Side-chain choices for a minibinder against UPF0235 protein ThorAB25_04680

This site asks a binder to handle two kinds of chemistry at once. Its strands present aromatic and aliphatic side chains that need nonpolar cover, while its loops present charges and backbone groups that need polar partners if water is displaced. The target was UPF0235 protein ThorAB25_04680 from Candidatus Thorarchaeota, and the binder was a helical minibinder of 78 residues.

Target sequence, possibly a single domain of the protein: MDTYNLEPMVNAIWETARGTLLRIIVRPNSKEKNFLAHITPEAILVNLRGPAREGKANSELLKKLSKLLNISTSEISLVAGHKSREKTMLIVGMSAEELTNKLMNVT

Starting binder: SEEAERKKEYVEKLLRELKGRGMEGTSKYKGAARMLQNAIDDAETDPPSSIIFAYELFAEKIEQLIAMVEAAEEAAAQ

Modelled complex:
């Protein structure tokens, strides 16, 4: 598989032996109703209602991502970016292709 | 922690190898460097075990990228 040229999400999704990494940019304190705002080659952009502070925004992100992907929150981990709007998530049990297809289907 | 520092240094070494292969300007290199920096920032407050896990995942990602670049270089040399 040529992961070097996954055009629509070339740096947003990365498959590993332990699961698939997903880069997310969070817009906190958002009044927008839609969770998924935009897909870019670098990340998915998401709207969260909570503040950028770690606990609340991270919890909201896990819940909404779980719902979007239709998987348990136990299959989603925040790997890096606990204090940042730019977060890296690990999705267990879903390939890079499956994750890409799922995200493209909801947009 | 000493283990977390060692793991960080390994990821940094892998990034330097990727840079040395001409990848510094690419989206894949920039993304990997960004992920590492986010983990470094987390290390100020997060448990060492969480940070070690993140570094291990990033090392795996970068090792895969280096392997892909090596294969492309081999193909181009044919």
């Amino acid at each position: 598989m040529d992961t070097y040229n996954l055009e629509p999400m070339v740096n947003a999704i990365w498959e590993t032996a332990r699961g698939t990494l997903l880069r997310i940019i969070v817009r906190p304190n958002s009044k927008e109703k839609n969770f998924l705002a935009h897909i870019t080659p670098e990340a998915i952009l998401v709207n969260l209602r909570g503040p950028a502070r770690e606990g609340k925004a991270n919890s909201e992100l896990l819940k909404k991502l779980s719902k979007l992907l239709n998987i348990s929150t136990s299959e989603i981990s925040l790997v890096a970016g606990h204090k940042s709007r730019e977060k890296t998530m690990l999705i267990v049990g879903m390939s890079a292709e499956e994750l890409t297809n799922k995200l493209m289907n909801v947009t | 922690s000493e283990e977390a520092e060692r793991k960080k240094e390994y990821v940094e070494k892998l990034l330097r190898e990727l840079k040395g292969r001409g990848m510094e300007g690419t989206s894949k290199y920039k993304g990997a460097a960004r992920m590492l920096q986010n983990a470094i920032d987390d290390a100020e407050t997060d448990p060492p075990s969480s940070i070690i896990f993140a570094y291990e995942l990033f090392a795996e990602k970068i090792e895969q990228l280096i392997a892909m670049v090596e294969a492309a270089e081999e193909a181009a040399a044919q």

All structures and outcomes here were computed from models of the interface, not measured. Each mutant carried one substitution in the binder and was compared with the baseline, meaning the best design up to that point.

1. The first substitution, p.Lys28Gln, replaced a helix 2 lysine that rested against the target's Trp14. Set against the baseline, this mutant was a stronger predicted binder, and it was carried forward. Gln28 lay against target Val10 instead. Elsewhere, binder Asn38 and Gln64 gained packing with target Gly81 and Trp14, respectively, while binder Met35 and Ala54 lost touch with target Arg23 and Val79. A shorter, neutral side chain may have let the helices seat more comfortably.

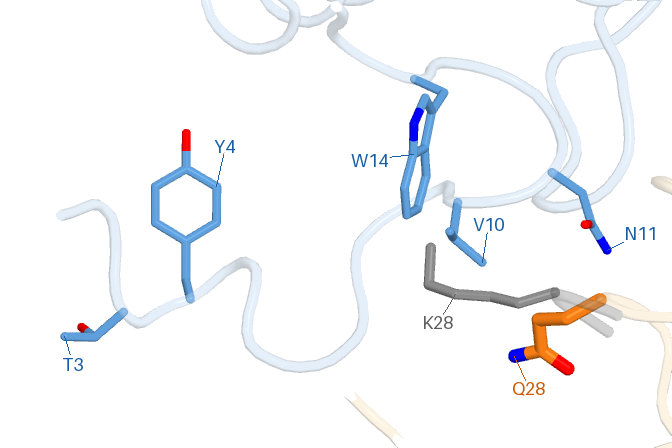
Close-up of p.Lys28Gln, with the old side chain gray, the new one orange, and target residues including Val10, Asn11 and Trp14 blue. Here and below, any dashes link polar atoms that lie close in one sampled model; the discussion ignores those that don't recur across predictions.

2. In helix 3, p.Leu65Trp exchanged a leucine that also leaned on target Trp14. The predicted effect was reduced target engagement. The new tryptophan found no stable partner, although binder Met35 regained target Arg23 and binder Asn38 reached target Ala80. The rigid indole probably could not reproduce leucine's fit.

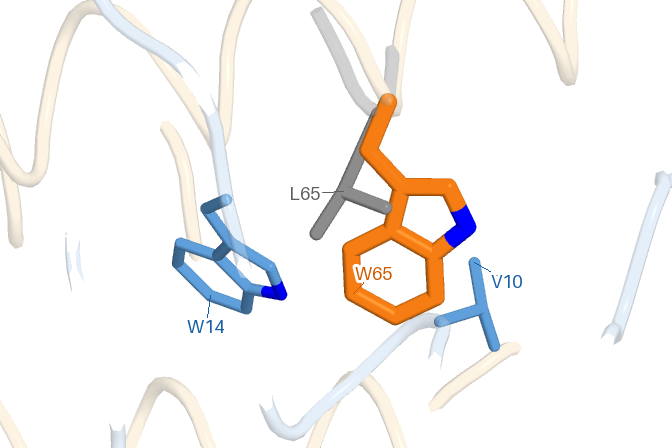
The p.Leu65Trp substitution beside target Val10 and Trp14.

3. With p.Asp46Glu, a binder loop residue that only grazed target His82 in the baseline grew by one methylene. The binder bearing it outperformed the baseline in the predictions and took its place. Glu46 packed against His82, and binder Ala54 recovered its contact with target Val79. Since the charge was unchanged, extra reach was the likely benefit.

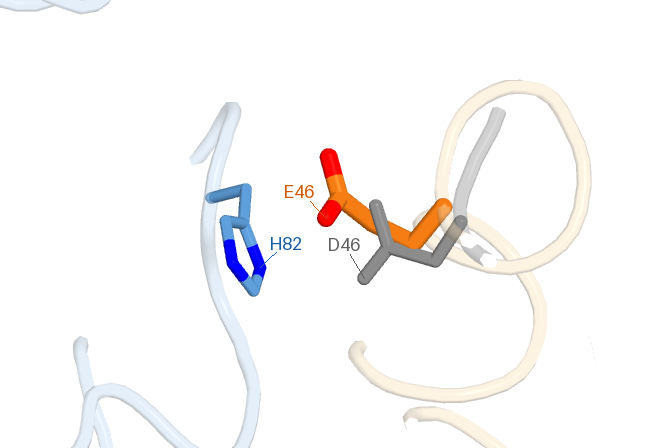
The p.Asp46Glu substitution with target His82.

4. Next, p.Ala54Lys changed that helix 3 alanine, whose methyl group sat against target Val79. Put simply, the binder was predicted to stick far less tightly. No reliable bound arrangement emerged, so there were no new contacts to interpret. A long, charged side chain plausibly did not suit such close, nonpolar surroundings.

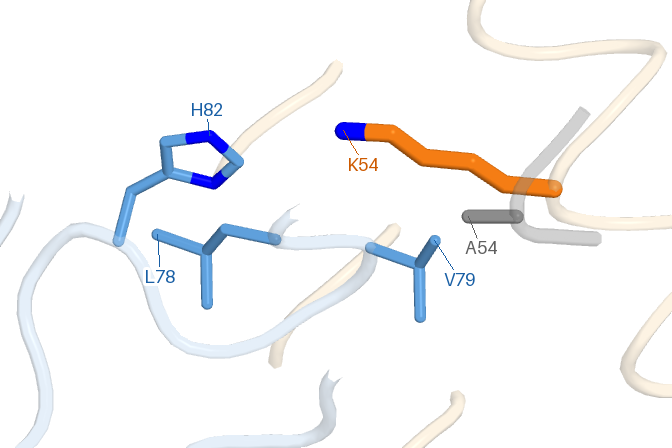
View of p.Ala54Lys with target Leu78, Val79 and His82.

5. The p.Asp42Leu substitution replaced a helix 2 aspartate that hydrogen-bonded to the backbone of target Gly81 and His82, and also bonded to and lay against the His82 side chain. Predicted binding was severely impaired. The complex could not be modelled with confidence. Leucine has roughly aspartate's shape, but its side chain cannot accept hydrogen bonds, so the target loop probably lost an anchor.

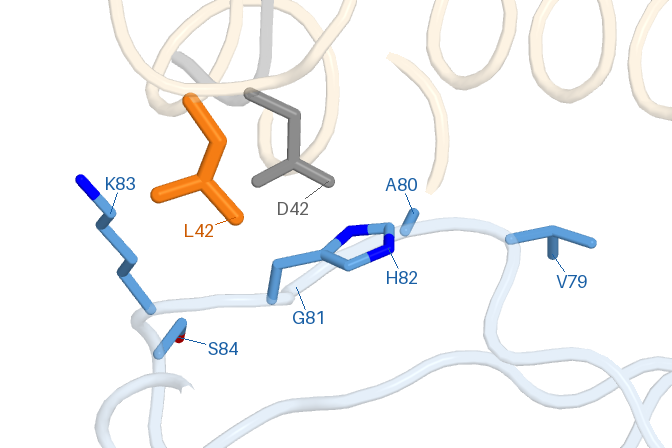
The p.Asp42Leu substitution alongside target residues Val79 through Ser84.

6. Back in helix 3, p.Ala54Val added two methyl groups to the alanine touching target Val79. This mutant was a far weaker predicted binder than the baseline. Val54 still met Val79, but binder Phe58 no longer did, and a new contact between binder Met68 and target Tyr4 did not compensate. Together with the lysine result, this suggested a size limit even for nonpolar residues. Valine's lower helix propensity may have added to the cost.

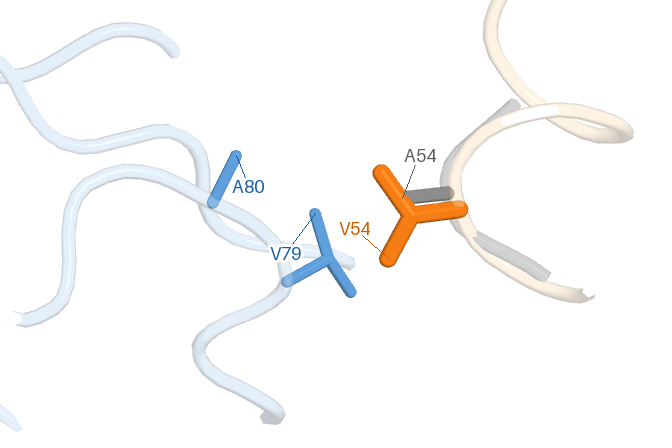
Close-up of p.Ala54Val with target Val79 and Ala80.

7. The p.Glu60Asp substitution shortened a helix 3 residue that lay against target Thr16 and Ala17 and hydrogen-bonded to the Ala17 backbone. Computed target engagement was comparable to the baseline, so Glu60 stayed. Aspartate kept the backbone bond without the packing, while binder Gln64 moved its hydrogen bond from target Trp14 to the backbone of target Glu15. Either carboxylate apparently had enough reach.

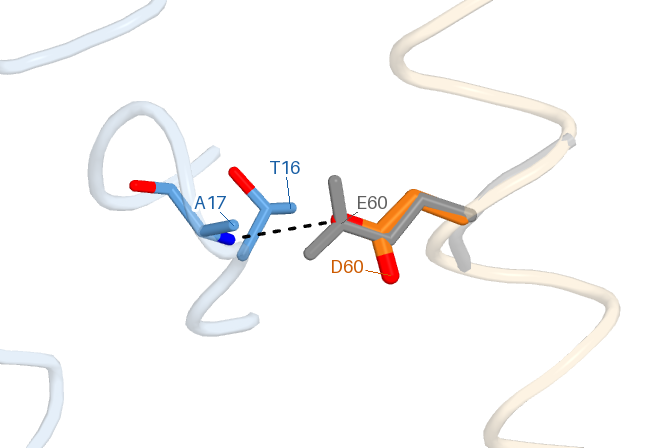
The p.Glu60Asp substitution near target Thr16 and Ala17.

8. In helix 2, p.Gly31Asn put a side chain on a glycine that had only brushed target Arg23. The resulting binder was predicted to outperform the baseline, and the substitution was kept. Asn31 settled against target Asn11, while binder Glu60 lost its packing with target Ala17. The gain may have come from filling a small gap, from replacing a flexible glycine within a helix, or from both.

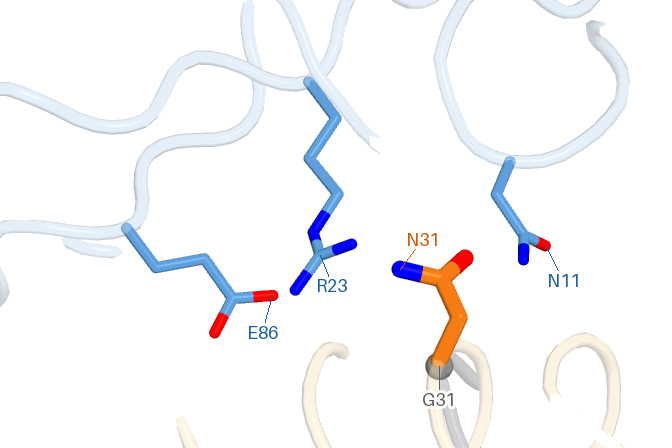
View of p.Gly31Asn with target Asn11, Arg23 and Glu86.

9. The p.Met23Tyr substitution altered a binder loop residue in marginal contact with target Tyr4 and Leu6. In short, the binder was expected to stick just as before, and the change was not kept. Tyr23 packed against target Thr3 and Leu6 and hydrogen-bonded to the backbone of Tyr4, a residue that binder Ala76 now also touched. These added contacts did not explain the flat result.

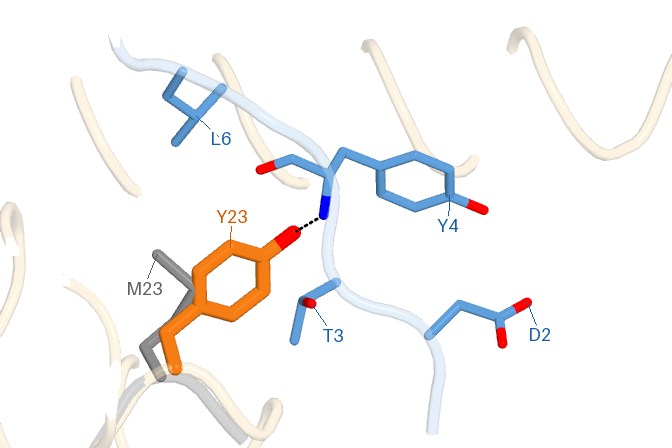
The p.Met23Tyr substitution with target Asp2, Thr3, Tyr4 and Leu6.

10. With p.Met68Lys, a charge entered a helix 3 position that rested on target Leu6 and Trp14. Predicted binding was preserved, leaving the baseline unchanged. Lys68 touched the same residues, and binder Glu60 regained its packing with target Ala17. Lysine's hydrocarbon stem probably stood in for methionine while its amino group stayed in water.

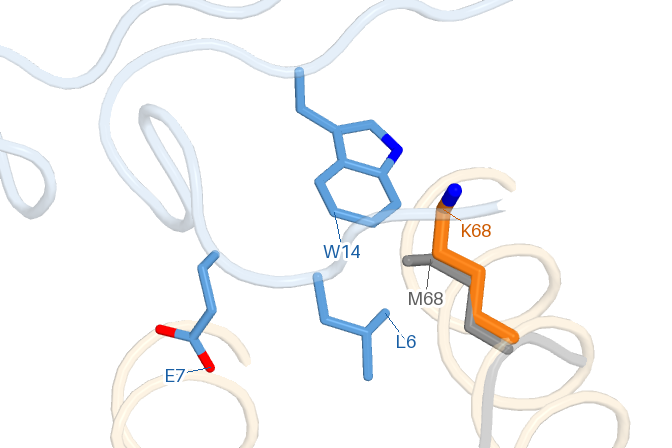
Close-up of p.Met68Lys with target Leu6, Glu7 and Trp14.

11. The p.Asp42Ala substitution trimmed the helix 2 aspartate bonded to target Gly81 and His82 down to a methyl group. Against the baseline, this was a much weaker predicted binder. As with leucine, the model gave no trustworthy placement. Alanine was unlikely to crowd anything, so the missing carboxylate was the simplest explanation for both mutants.

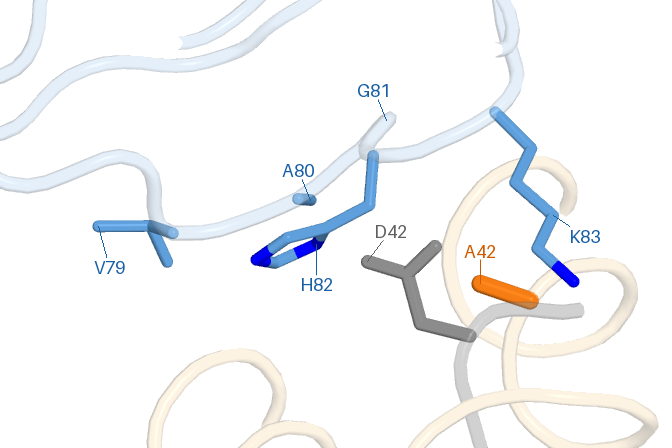
The p.Asp42Ala substitution alongside target residues Val79 through Lys83.

12. Then p.Ala54Trp placed an aromatic side chain where the helix 3 alanine met target Val79. Predicted engagement fell sharply, and no convincing complex was obtained. Charged, branched and aromatic replacements had now all fared badly, consistent with the helix lying too close to the target strand to admit much more than a methyl.

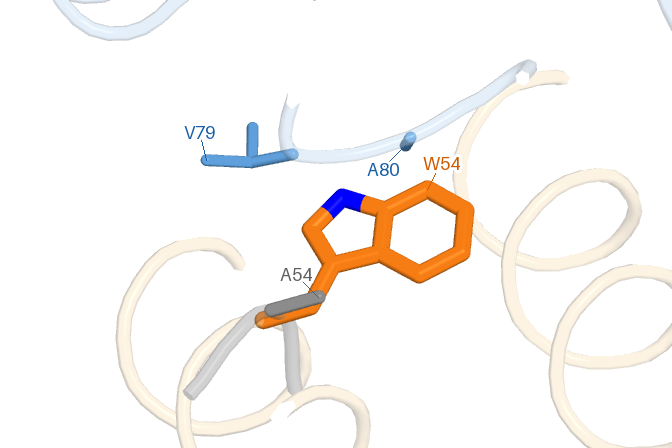
View of p.Ala54Trp with target Val79 and Ala80.

13. The p.Asp41Glu substitution lengthened a helix 2 residue that hydrogen-bonded to target Lys83 through its own backbone. The binder bearing it performed like the baseline in the predictions and was not carried forward. Glu41 had no persistent target contact, suggesting that the bond contributed little. Adjacent aspartates on the binder could evidently play very different roles.

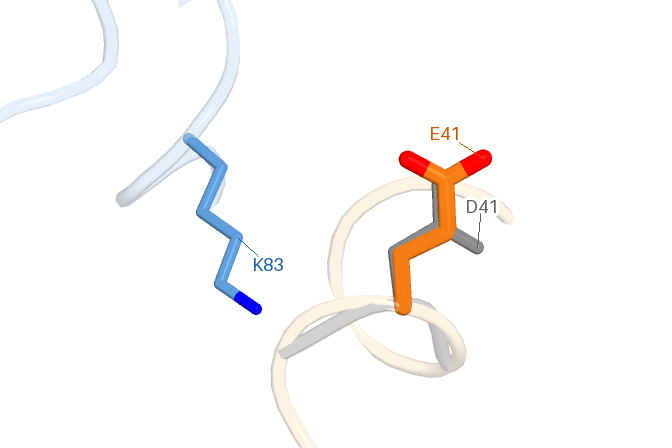
The p.Asp41Glu substitution with target Lys83.

14. In helix 3, p.Leu65Ala shortened the leucine lying against target Trp14. Simply put, the modelled binder held on far less tightly. Ala65 made no lasting contact, and Trp14 also lost its hydrogen bond with binder Gln64 and its packing with binder Met68. Since both larger and smaller replacements did worse, leucine seemed to supply a particular shape that also helped position its neighbours.

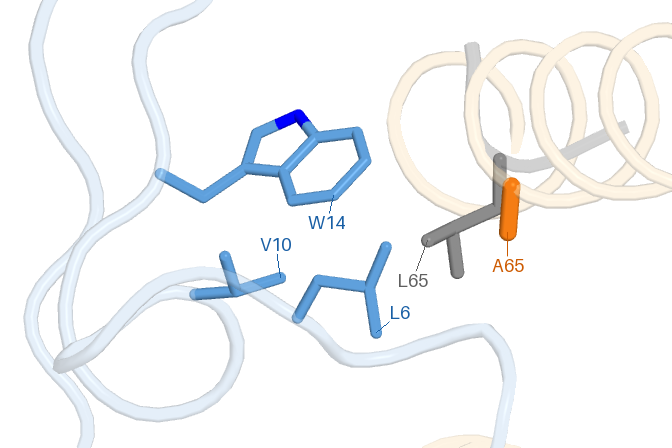
Close-up of p.Leu65Ala with target Leu6, Val10 and Trp14.

15. The p.Arg34Gln substitution neutralized a helix 2 arginine that packed against target Glu86 and formed a salt bridge with it. Computed binding was maintained, and the baseline kept arginine. Gln34 retained the packing without the bridge. The ion pair may have been worth little, as is common where water competes for both charges.

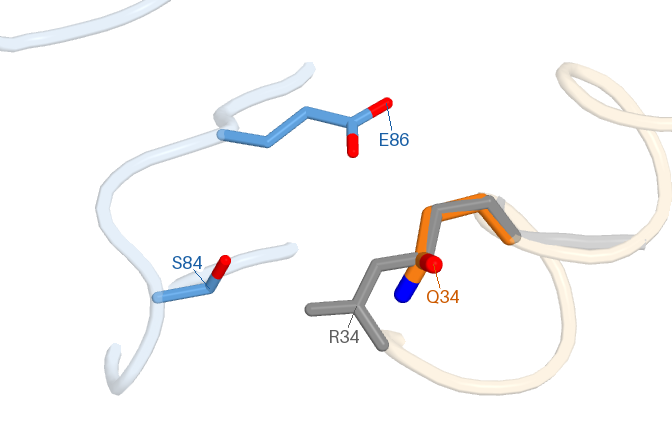
The p.Arg34Gln substitution near target Ser84 and Glu86.

16. Farther along helix 3, p.Val69Lys replaced a valine in contact with target Tyr4. This mutant was predicted to be equivalent to the baseline and was set aside. Lys69 had no consistent target partner, and binder Ser27 lost its hydrogen bond to target Glu42. Neither interaction appeared essential.

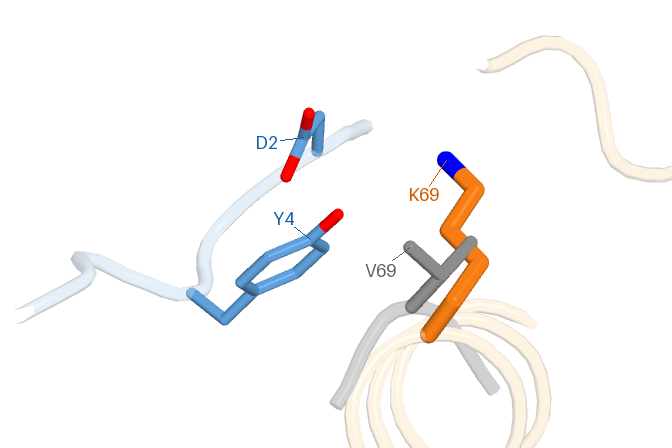
View of p.Val69Lys with target Asp2 and Tyr4.

17. With p.Asn31Trp, an indole replaced the helix 2 amide resting on target Asn11. The predicted effect was greatly reduced engagement, so Asn31 remained. Trp31 touched target Asn11, Ala12, Trp14 and Arg23, and binder Gln28 also reached Asn11. However, target Trp14 lost its hydrogen bond with binder Gln64 and its packing with binder Met68, just as under p.Leu65Ala. A space that suited asparagine probably could not take tryptophan without disturbing helix 3.

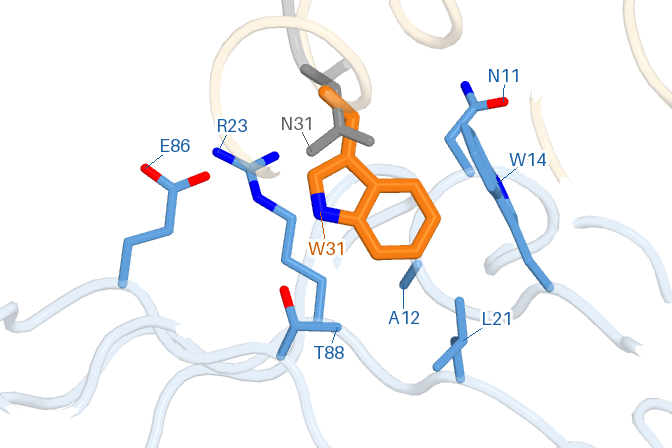
The p.Asn31Trp substitution among target residues including Asn11, Ala12, Trp14 and Arg23.

18. The p.Gln64Ile substitution replaced a helix 3 glutamine that both hydrogen-bonded to and packed against target Trp14. The binder bearing it was predicted to underperform the baseline. Ile64 kept the packing, but its side chain could not form the bond, suggesting that Trp14 was better served by a polar partner here than by more hydrocarbon.

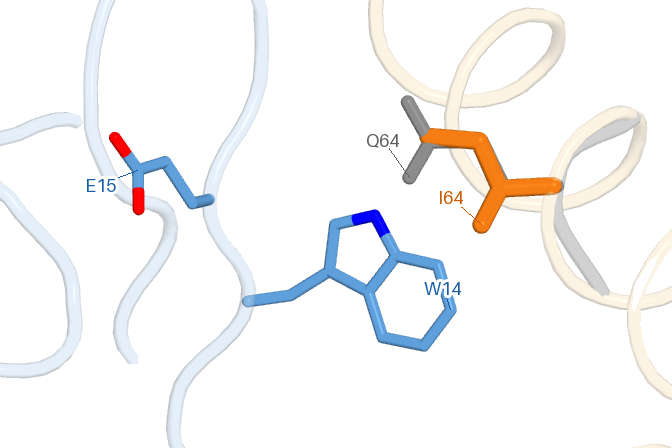
Close-up of p.Gln64Ile with target Trp14 and Glu15.

The best design overall combined p.Lys28Gln, p.Gly31Asn and p.Asp46Glu. Its predicted binding was far better than that of the starting design, and its interface was modelled with confidence.

Final binder: SEEAERKKEYVEKLLRELKGRGMEGTSQYKNAARMLQNAIDDAETEPPSSIIFAYELFAEKIEQLIAMVEAAEEAAAQ

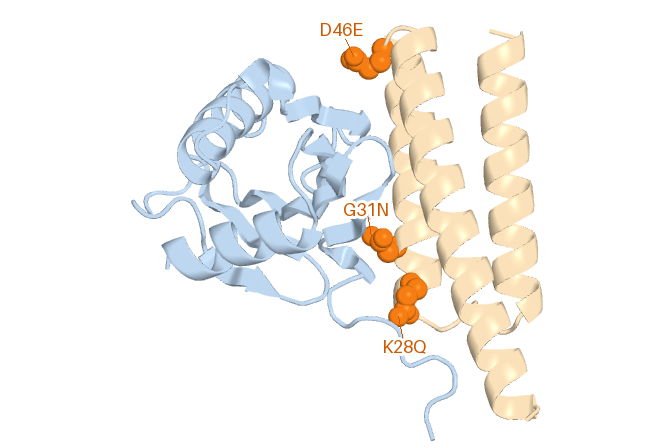
The whole final complex, with the target pale blue, the binder pale orange, and the side chains that differ from the start as orange spheres.

Taken together, the predictions favored a binder that held three parts of this target. At the target's Gly81 and His82 loop, they favored aspartate at binder position 42 for hydrogen bonding and the longer glutamate at 46 for reach. Over target Val79, they favored a small alanine at binder position 54. The binder's neighbouring Phe53, Leu57 and Phe58 supplied nonpolar packing in that region, although they were never varied. Around target Trp14, they favored leucine at binder position 65 and a hydrogen-bonding glutamine at 64, supported by the neutral amides of binder Gln28 and Asn31 against target Val10 and Asn11.

Binder positions 23, 34, 41, 60, 68 and 69 each tolerated the one alternative tried. The changes to avoid, according to the predictions, were removing the carboxylate at 42, enlarging 54, shrinking 65, making 64 nonpolar, and putting tryptophan at 31 or 65. Extra contacts alone were a poor guide, and predicted binding improved with modest side-chain changes that left the hold on target Trp14 and His82 in place.